How can a nanobody grip a surface where greasy side chains lie among charged ones? On this YCII-related domain-containing protein from Sphingomonadales, the site spans helix and strand, and covering its hydrophobic parts risks stripping water from polar neighbours that then need new partners.

Target sequence: MTQKLFAIVAHDNPGGSAARKQYRDGHLDHFRQIASSIAVAGPLIDGNGDSAGSLIIVKADSARAALQLLDGDPFVSKGVWSEFDVKAFKAASGEWV

Starting nanobody: QVQLQESGGGLVQAGGSLRLSCAASGRYTFEGLAGWYRQAPGKERELVATIIGKGTLYYADSVRGRFTIARDNAKNTVYLQMNSLNPEDTAVYYCNADLRYENSPDAGEYWGQGTQVTVSS

In silico complex, binder last:
């Protein structure tokens, strides 16, 4: 069976760059805990070079299950991220870095 | 016994508003995801809105800007405020949430029974 993928775009709240520094270690600890479910993840950078959000592509059976992976991340509980967009994702082209 | 109880559905004219409520019963508490799905006749159930912990919110594109999800921990209740309703919002709306029963080590996933929302032209 092909593992389903979901693309999550997390949007930073205003002041997110400073909050990211404050909660970075807890965020990284959470990502280590869910590492086997992550296909790729990283910050999204705006035109000024500042962090604006994150792209997180995960292995999950549903959008709900994908969002559930982020429960427990201080970026959620401390309000670094304001909102998520979630879409099913089919890897069709390209190479991952 | 019902672990999640929806209320607030009904018939409303296009452009109108409704507020759905989902209360956790007894010794259950919200822990993790809580949200709303909807299912129109002949369609698959779709995720409409969800709240994670206390802050982060998800909305389906079709409802973004019109619907608002909120959680009131004191009332052990999740709300969906639905504004600017149109006939395409007609569906059975289901509450879905992770609930922990008392001292259970883990939360479980639960569904409400559903509440009908009908939007007339």

Numbering runs sequentially along each chain, not by an antibody scheme, and each chain has its own Arg64. All structures and binding effects here are computed and would need confirming by experiment. Each mutant is built on, and compared with, the best design so far, and only improvements are carried forward.

Q: Binder Ala97, in CDR3, grazes the target's Arg64. Does Ala97→Val improve or worsen predicted binding?

A: It worsens it, and the complex can no longer be modelled with confidence. So faint an original contact does not explain why.

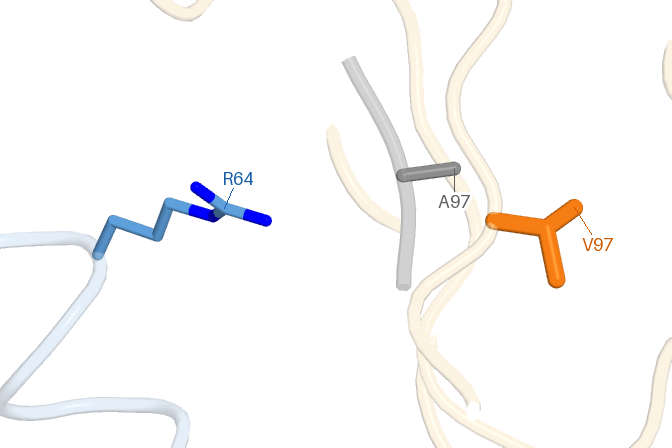
Ala97→Val beside target Arg64, with the old side chain gray, the new one orange and the target blue. Dashes in these pictures mark polar contacts in a single prediction; the discussion ignores those that don't recur across predictions.

Q: Gly32 in CDR1 brushes target Asp71, while Tyr58 in CDR2 rests on target Leu67, Asp85 and Val86. Is Gly32→Arg with Tyr58→His affinity-enhancing, affinity-reducing or neutral in the model?

A: Strongly affinity-reducing, by prediction, and no reliable binding arrangement emerges. Histidine may cover the hydrophobic patch poorly, or arginine may crowd the interface.

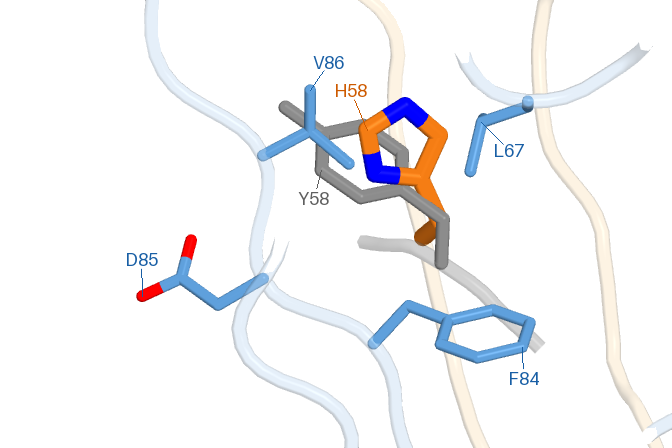
Tyr58→His with target Leu67, Phe84, Asp85 and Val86.

Q: Leu33 in CDR1 lies against the target helix at Arg64, Leu67 and Gln68, and Asn96 in CDR3 hydrogen-bonds to that arginine. True or false: Leu33→Ala with Asn96→Gly costs predicted binding?

A: True, a great deal. The binder finds no convincing placement, plausibly because the shortened residues cannot reach the helix.

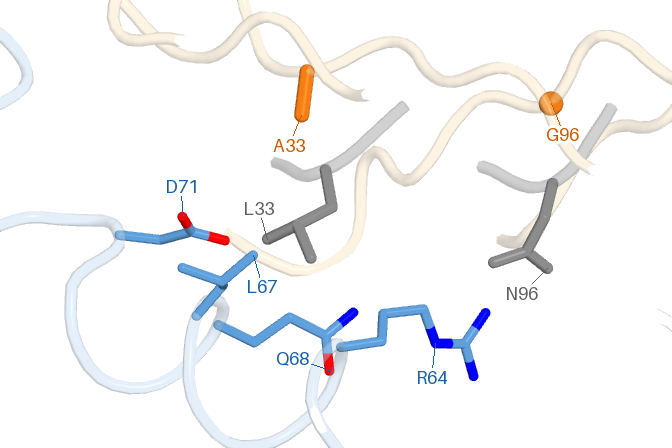
Leu33→Ala and Asn96→Gly with target Arg64, Leu67, Gln68 and Asp71.

Q: Take that helix-facing Leu33 again, along with Thr50 in CDR2, which just reaches target Leu67. Do Leu33→Glu and Thr50→Trp push predicted affinity up or down?

A: Far down, with no trustworthy structure to inspect. A carboxylate may sit badly near target Leu67 and Asp71, and tryptophan may be too large.

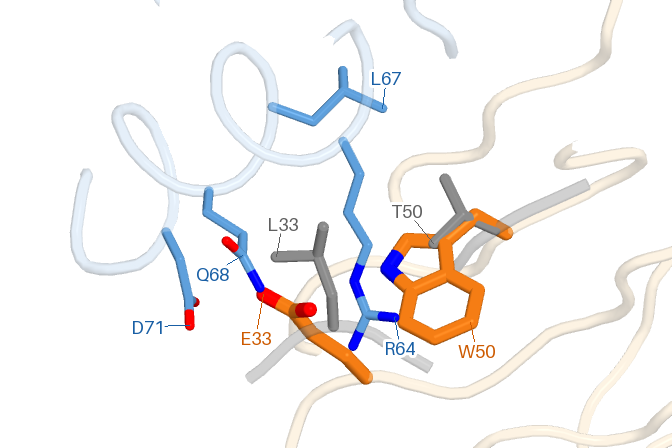
Leu33→Glu and Thr50→Trp with target Arg64, Leu67, Gln68 and Asp71.

Q: Leu57 in CDR2 hydrogen-bonds to target Phe84, backbone to backbone. Can you tell whether Leu57→Thr improves or worsens modelled binding?

A: It improves it, giving a new best design so far. The backbone pairing now includes target Ser82, and binder Thr56 settles against target Trp81. Threonine's branched side chain favours an extended backbone, which may help CDR2 align with the target strand.

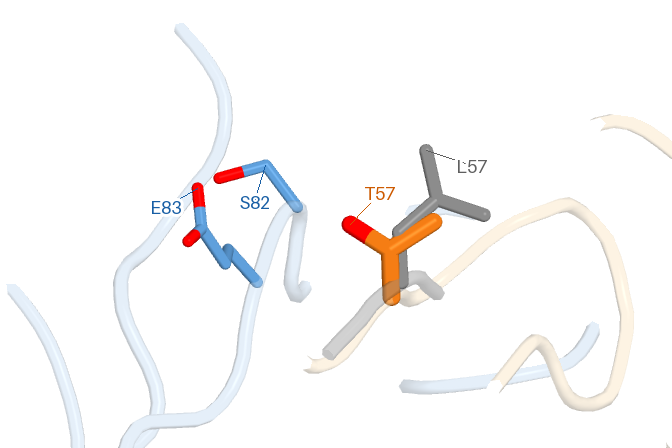
Leu57→Thr with target Ser82 and Glu83.

Q: Ile52 in CDR2 touches target Val76 and Phe84. Asp98 in CDR3 forms a salt bridge with target Arg64 and a hydrogen bond with Gln68. How would you categorise Ile52→Val with Asp98→Asn?

A: Affinity-enhancing in the prediction, so both are kept. Val52 retains those partners and, like binder Leu33, gains target Asp71, while Asn98 hydrogen-bonds to target Arg64. A closer fit may outweigh the lost salt bridge, though neither mutation can be credited alone.

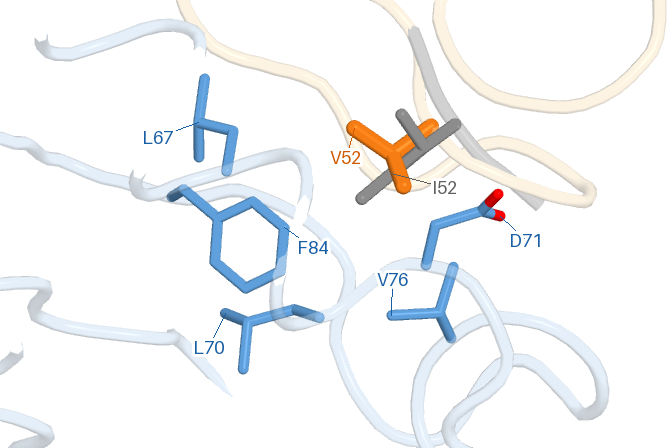
Ile52→Val with target Leu67, Asp71, Val76 and Phe84.

Q: Binder Leu33 now covers target Arg64, Leu67, Gln68 and Asp71, while Tyr59 in CDR2 skims target Glu83 and Phe84. True or false: Leu33→Thr with Tyr59→Phe sacrifices predicted binding?

A: True. Thr33 hydrogen-bonds to target Arg64 and Gln68 but leaves Leu67 and Asp71, and Phe59 remains peripheral. The new polar bonds may not repay the loss of leucine's packing.

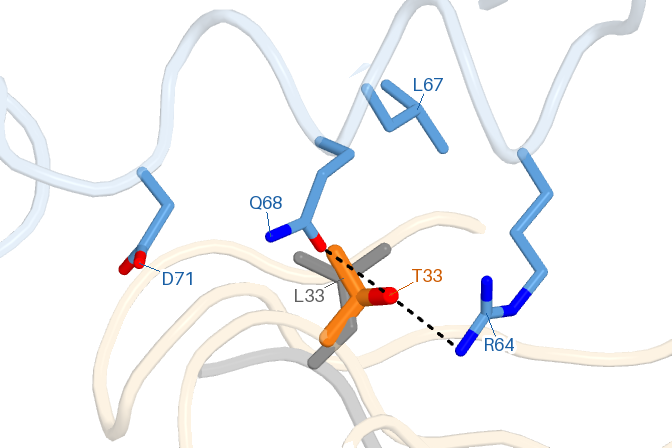
Leu33→Thr with target Arg64, Leu67, Gln68 and Asp71.

Q: Binder Thr57 pairs with the target strand, and its neighbour Tyr58 lies over target Leu67, Phe84 and Val86. Which way do Thr57→Asn and Tyr58→Leu move computed affinity?

A: Down. The pairing survives, and Leu58 touches tyrosine's partners plus target Asp85. However, binder Leu33, Thr50 and Val52 lose target Asp71, Leu67 and Val76 respectively, suggesting a poorer overall fit despite some new contacts nearby.

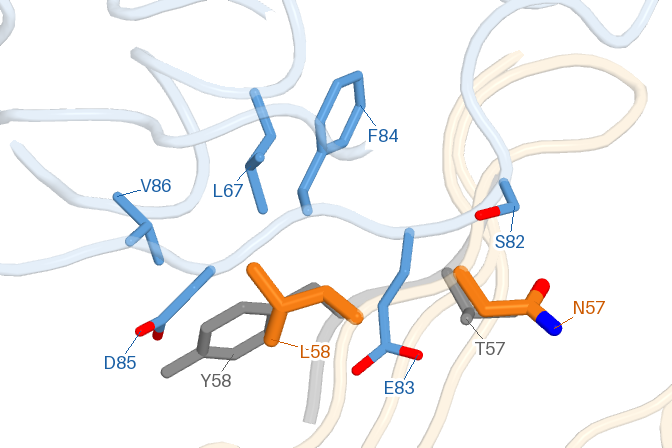
Thr57→Asn and Tyr58→Leu with target Leu67 and Ser82 through Val86.

Q: Gly53 in CDR2 lightly touches target Asp71 and Val76. Does Gly53→Lys improve or worsen expected binding?

A: It worsens it greatly, leaving the binder's position uncertain. Despite the acid nearby, this loop may struggle to accommodate a long side chain or the loss of glycine's flexibility.

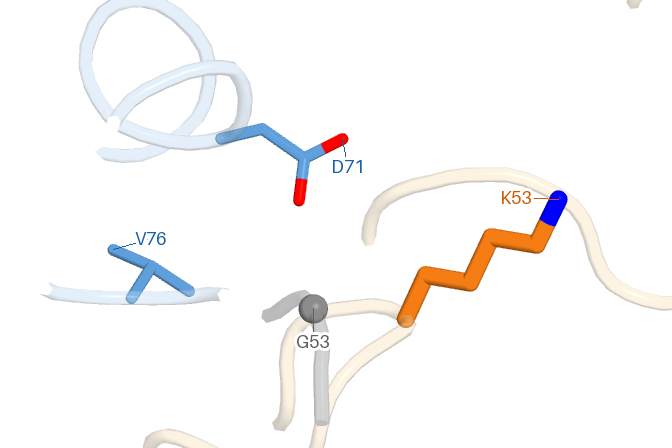
Gly53→Lys with target Asp71 and Val76.

Q: Thr56 in CDR2 nestles along target Trp81 through Phe84 and hydrogen-bonds to the Trp81 backbone. Is Thr56→Arg predicted to enhance, reduce or preserve affinity?

A: To reduce it sharply. No dependable complex emerges, perhaps because arginine is too bulky so close to the strand.

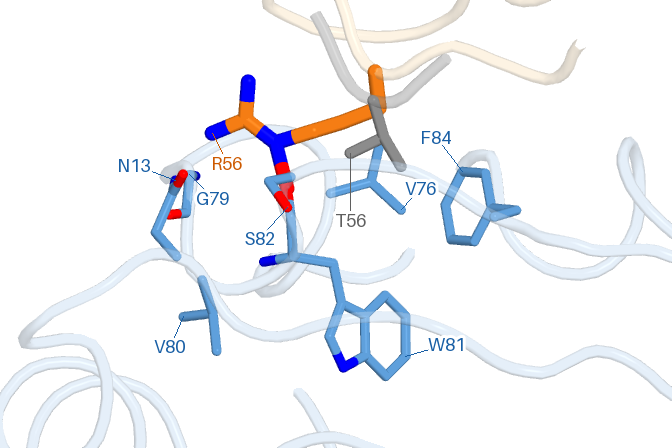
Thr56→Arg with target Val76, Trp81, Ser82 and Phe84.

Q: Lys54 in CDR2 leans on target Ser77, and binder Tyr58 still covers target Leu67, Phe84 and Val86. True or false: Lys54→Thr with Tyr58→Ile costs modelled binding?

A: True. Thr54 scarcely reaches Ser77, Ile58 misses Val86, and binder Leu33 and Thr50 lose contacts too. Isoleucine probably cannot span the patch as a ring does, although Thr54 may share the blame.

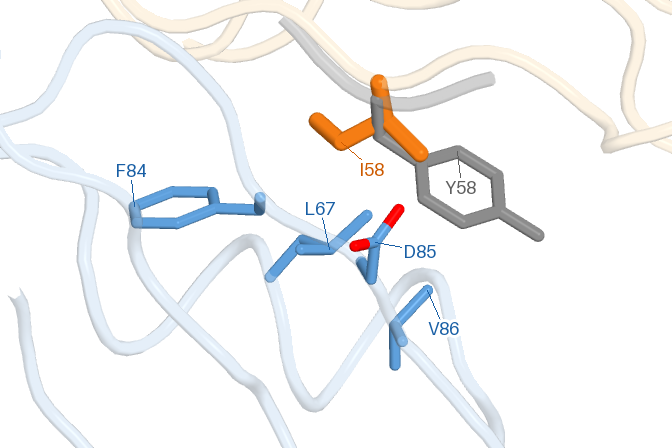
Tyr58→Ile with target Leu67, Phe84, Asp85 and Val86.

Q: Gly55 in CDR2 grazes target Ser82, and binder Thr56 has its hydrogen bond and packing along target Trp81 through Phe84. In your opinion, do Gly55→Thr and Thr56→Ala send predicted affinity up or down?

A: Up, making this the best design so far. Thr55 still only grazes Ser82, and Ala56 keeps just Phe84. Binder framework residue Leu47 now meets target Arg64, while binder Thr50 leaves target Leu67. The local contacts do not explain the gain, which might reflect a shift in how the binder sits.

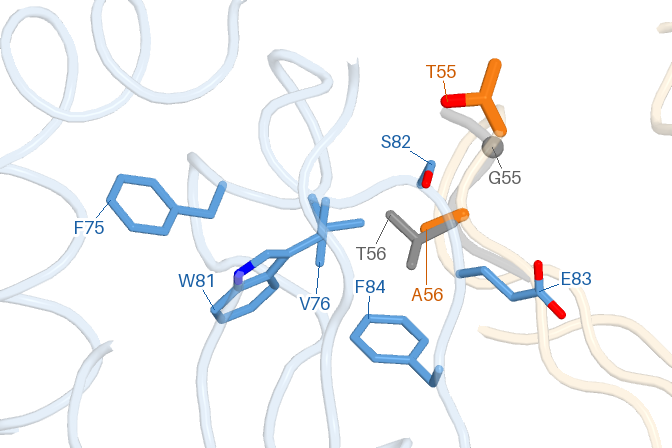
Gly55→Thr and Thr56→Ala with target Val76, Trp81, Ser82 and Phe84.

Q: Binder Tyr58 covers its hydrophobic patch, and binder Asn96 hydrogen-bonds to target Arg64. Does Tyr58→Arg with Asn96→Ser improve or worsen computed binding?

A: It worsens it severely, and the model cannot settle on a placement. Arginine would bring charge onto greasy side chains, and serine may be too short to keep the hydrogen bond.

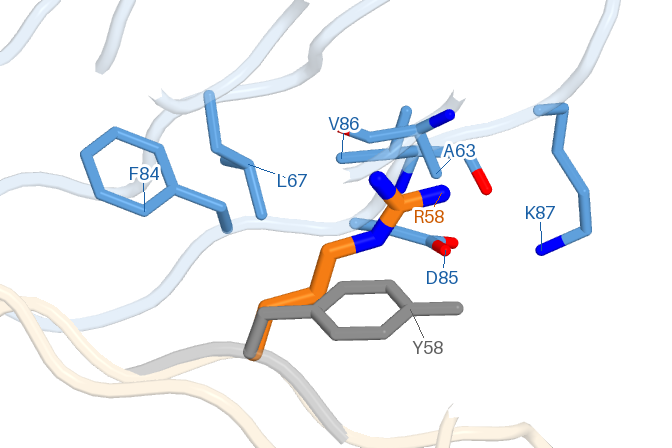
Tyr58→Arg, overlaid on the earlier design's pose, with target Leu67, Phe84, Asp85 and Val86.

Q: Glu109 in CDR3 lies against target Arg64 in a salt bridge, and binder Leu33 rests on the same helix. Into which category does Leu33→Ser with Glu109→Arg fall?

A: Heavily affinity-reducing, the model predicts, with no credible bound arrangement. Serine probably gives up packing, while arginine would turn attraction to target Arg64 into repulsion.

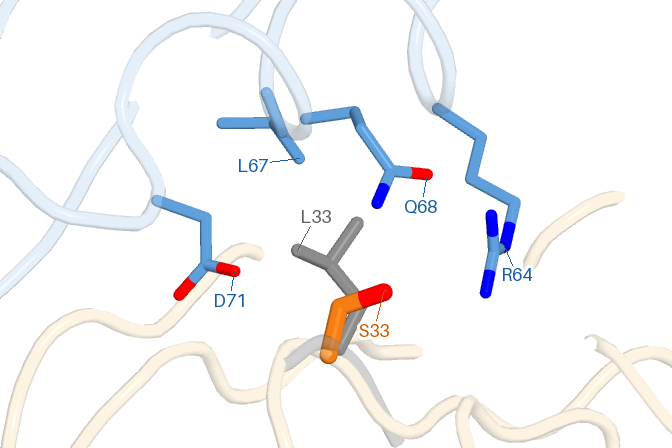
Leu33→Ser, overlaid on the earlier design's pose, with target Arg64, Leu67, Gln68 and Asp71.

Q: Binder Thr57 pairs with target Ser82 and Phe84, and binder Asn98 now hydrogen-bonds to target Arg64 and Gln68. True or false: Thr57→Phe with Asn98→Asp loses predicted binding?

A: True, by a wide margin, and the geometry becomes unreliable. Phenylalanine may disturb the strand pairing. Aspartate was accommodated in earlier designs, but its return could also contribute.

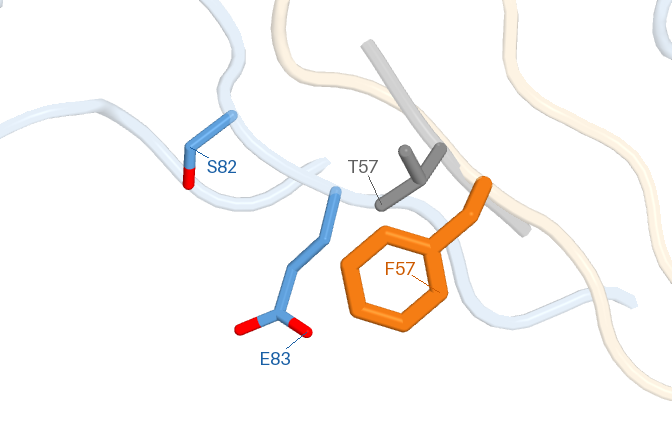
Thr57→Phe with target Ser82 and Glu83.

Q: Binder Gly32 and Gly53 both brush target Asp71, and Gly53 also skims target Val76. Do Gly32→Ser and Gly53→Lys together raise or lower expected affinity?

A: They lower it. Ser32 hydrogen-bonds to Asp71, and Lys53 forms a salt bridge with it while touching Val76. Yet binder Leu33, Tyr37 and Val52 lose target Asp71, Arg64 and Phe84 respectively, so the polar gains seem to come at the expense of packing.

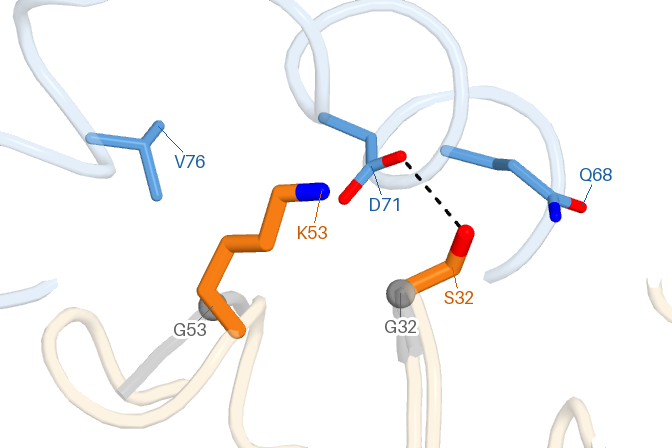
Gly32→Ser and Gly53→Lys with target Gln68, Asp71 and Val76.

Q: Binder Ala97 only just meets target Arg64, while its neighbour Asn98 hydrogen-bonds to target Arg64 and Gln68. Is predicted binding better or worse with Ala97→Glu and Asn98→Gln?

A: Much worse. Glu97 finds no lasting partner and Gln98 loses the hydrogen bonds, although binder Arg100 gains a salt bridge with target Asp71. CDR3 may have rearranged, loosening its hold on the helix.

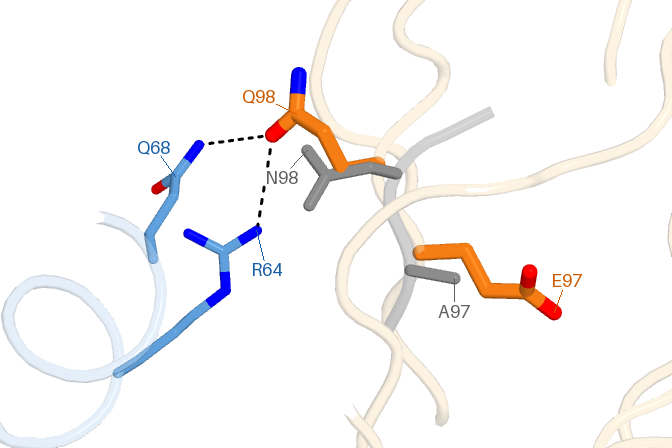
Ala97→Glu and Asn98→Gln with target Arg64 and Gln68.

The best design overall carries Ile52→Val, Gly55→Thr, Thr56→Ala, Leu57→Thr and Asp98→Asn. It is predicted to bind far better than the starting nanobody, through a confidently modelled interface.

Final sequence: QVQLQESGGGLVQAGGSLRLSCAASGRYTFEGLAGWYRQAPGKERELVATIVGKTATYYADSVRGRFTIARDNAKNTVYLQMNSLNPEDTAVYYCNANLRYENSPDAGEYWGQGTQVTVSS

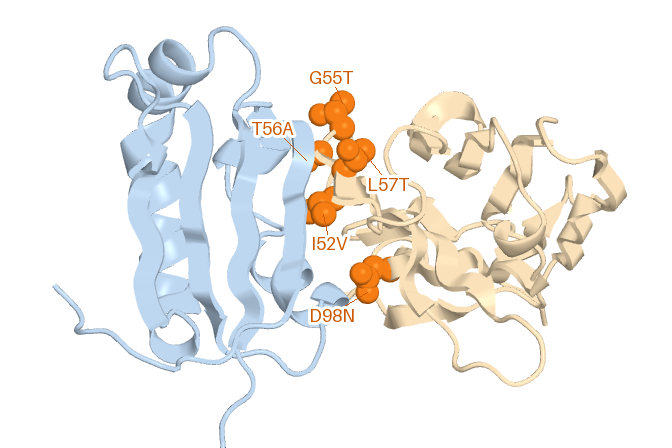
The final complex, with the target pale blue, the binder pale orange and the mutated side chains as orange spheres.

So what does this target want? The predictions favour a hydrophobic centre, with binder Leu33 on the helix, Val52 against target Val76 and Phe84, and the ring of Tyr58 across target Leu67, Phe84 and Val86. Along the strand, they favour backbone pairing through threonine at binder position 57, the only gain traced to a single mutation, and a small residue at 56.

Around that centre, they favour complementary polar groups. Binder Asn96, Asn98 and Glu109 engage target Arg64, with framework Tyr37 and Leu47 packed against it. The binder's own Arg64 forms salt bridges with target Glu83 and Asp85, as its Asp61 does with target Lys87, though no mutant tests these framework residues.

The predictions discourage valine at binder position 97 and long, positive side chains at 53 and 56. Less certainly, since the evidence comes from paired mutations, they also discourage small or polar residues at 33, replacing Tyr58, and disturbing the partners of target Arg64. On this surface, an extra side-chain hydrogen bond or salt bridge appears to be a poor trade for central packing.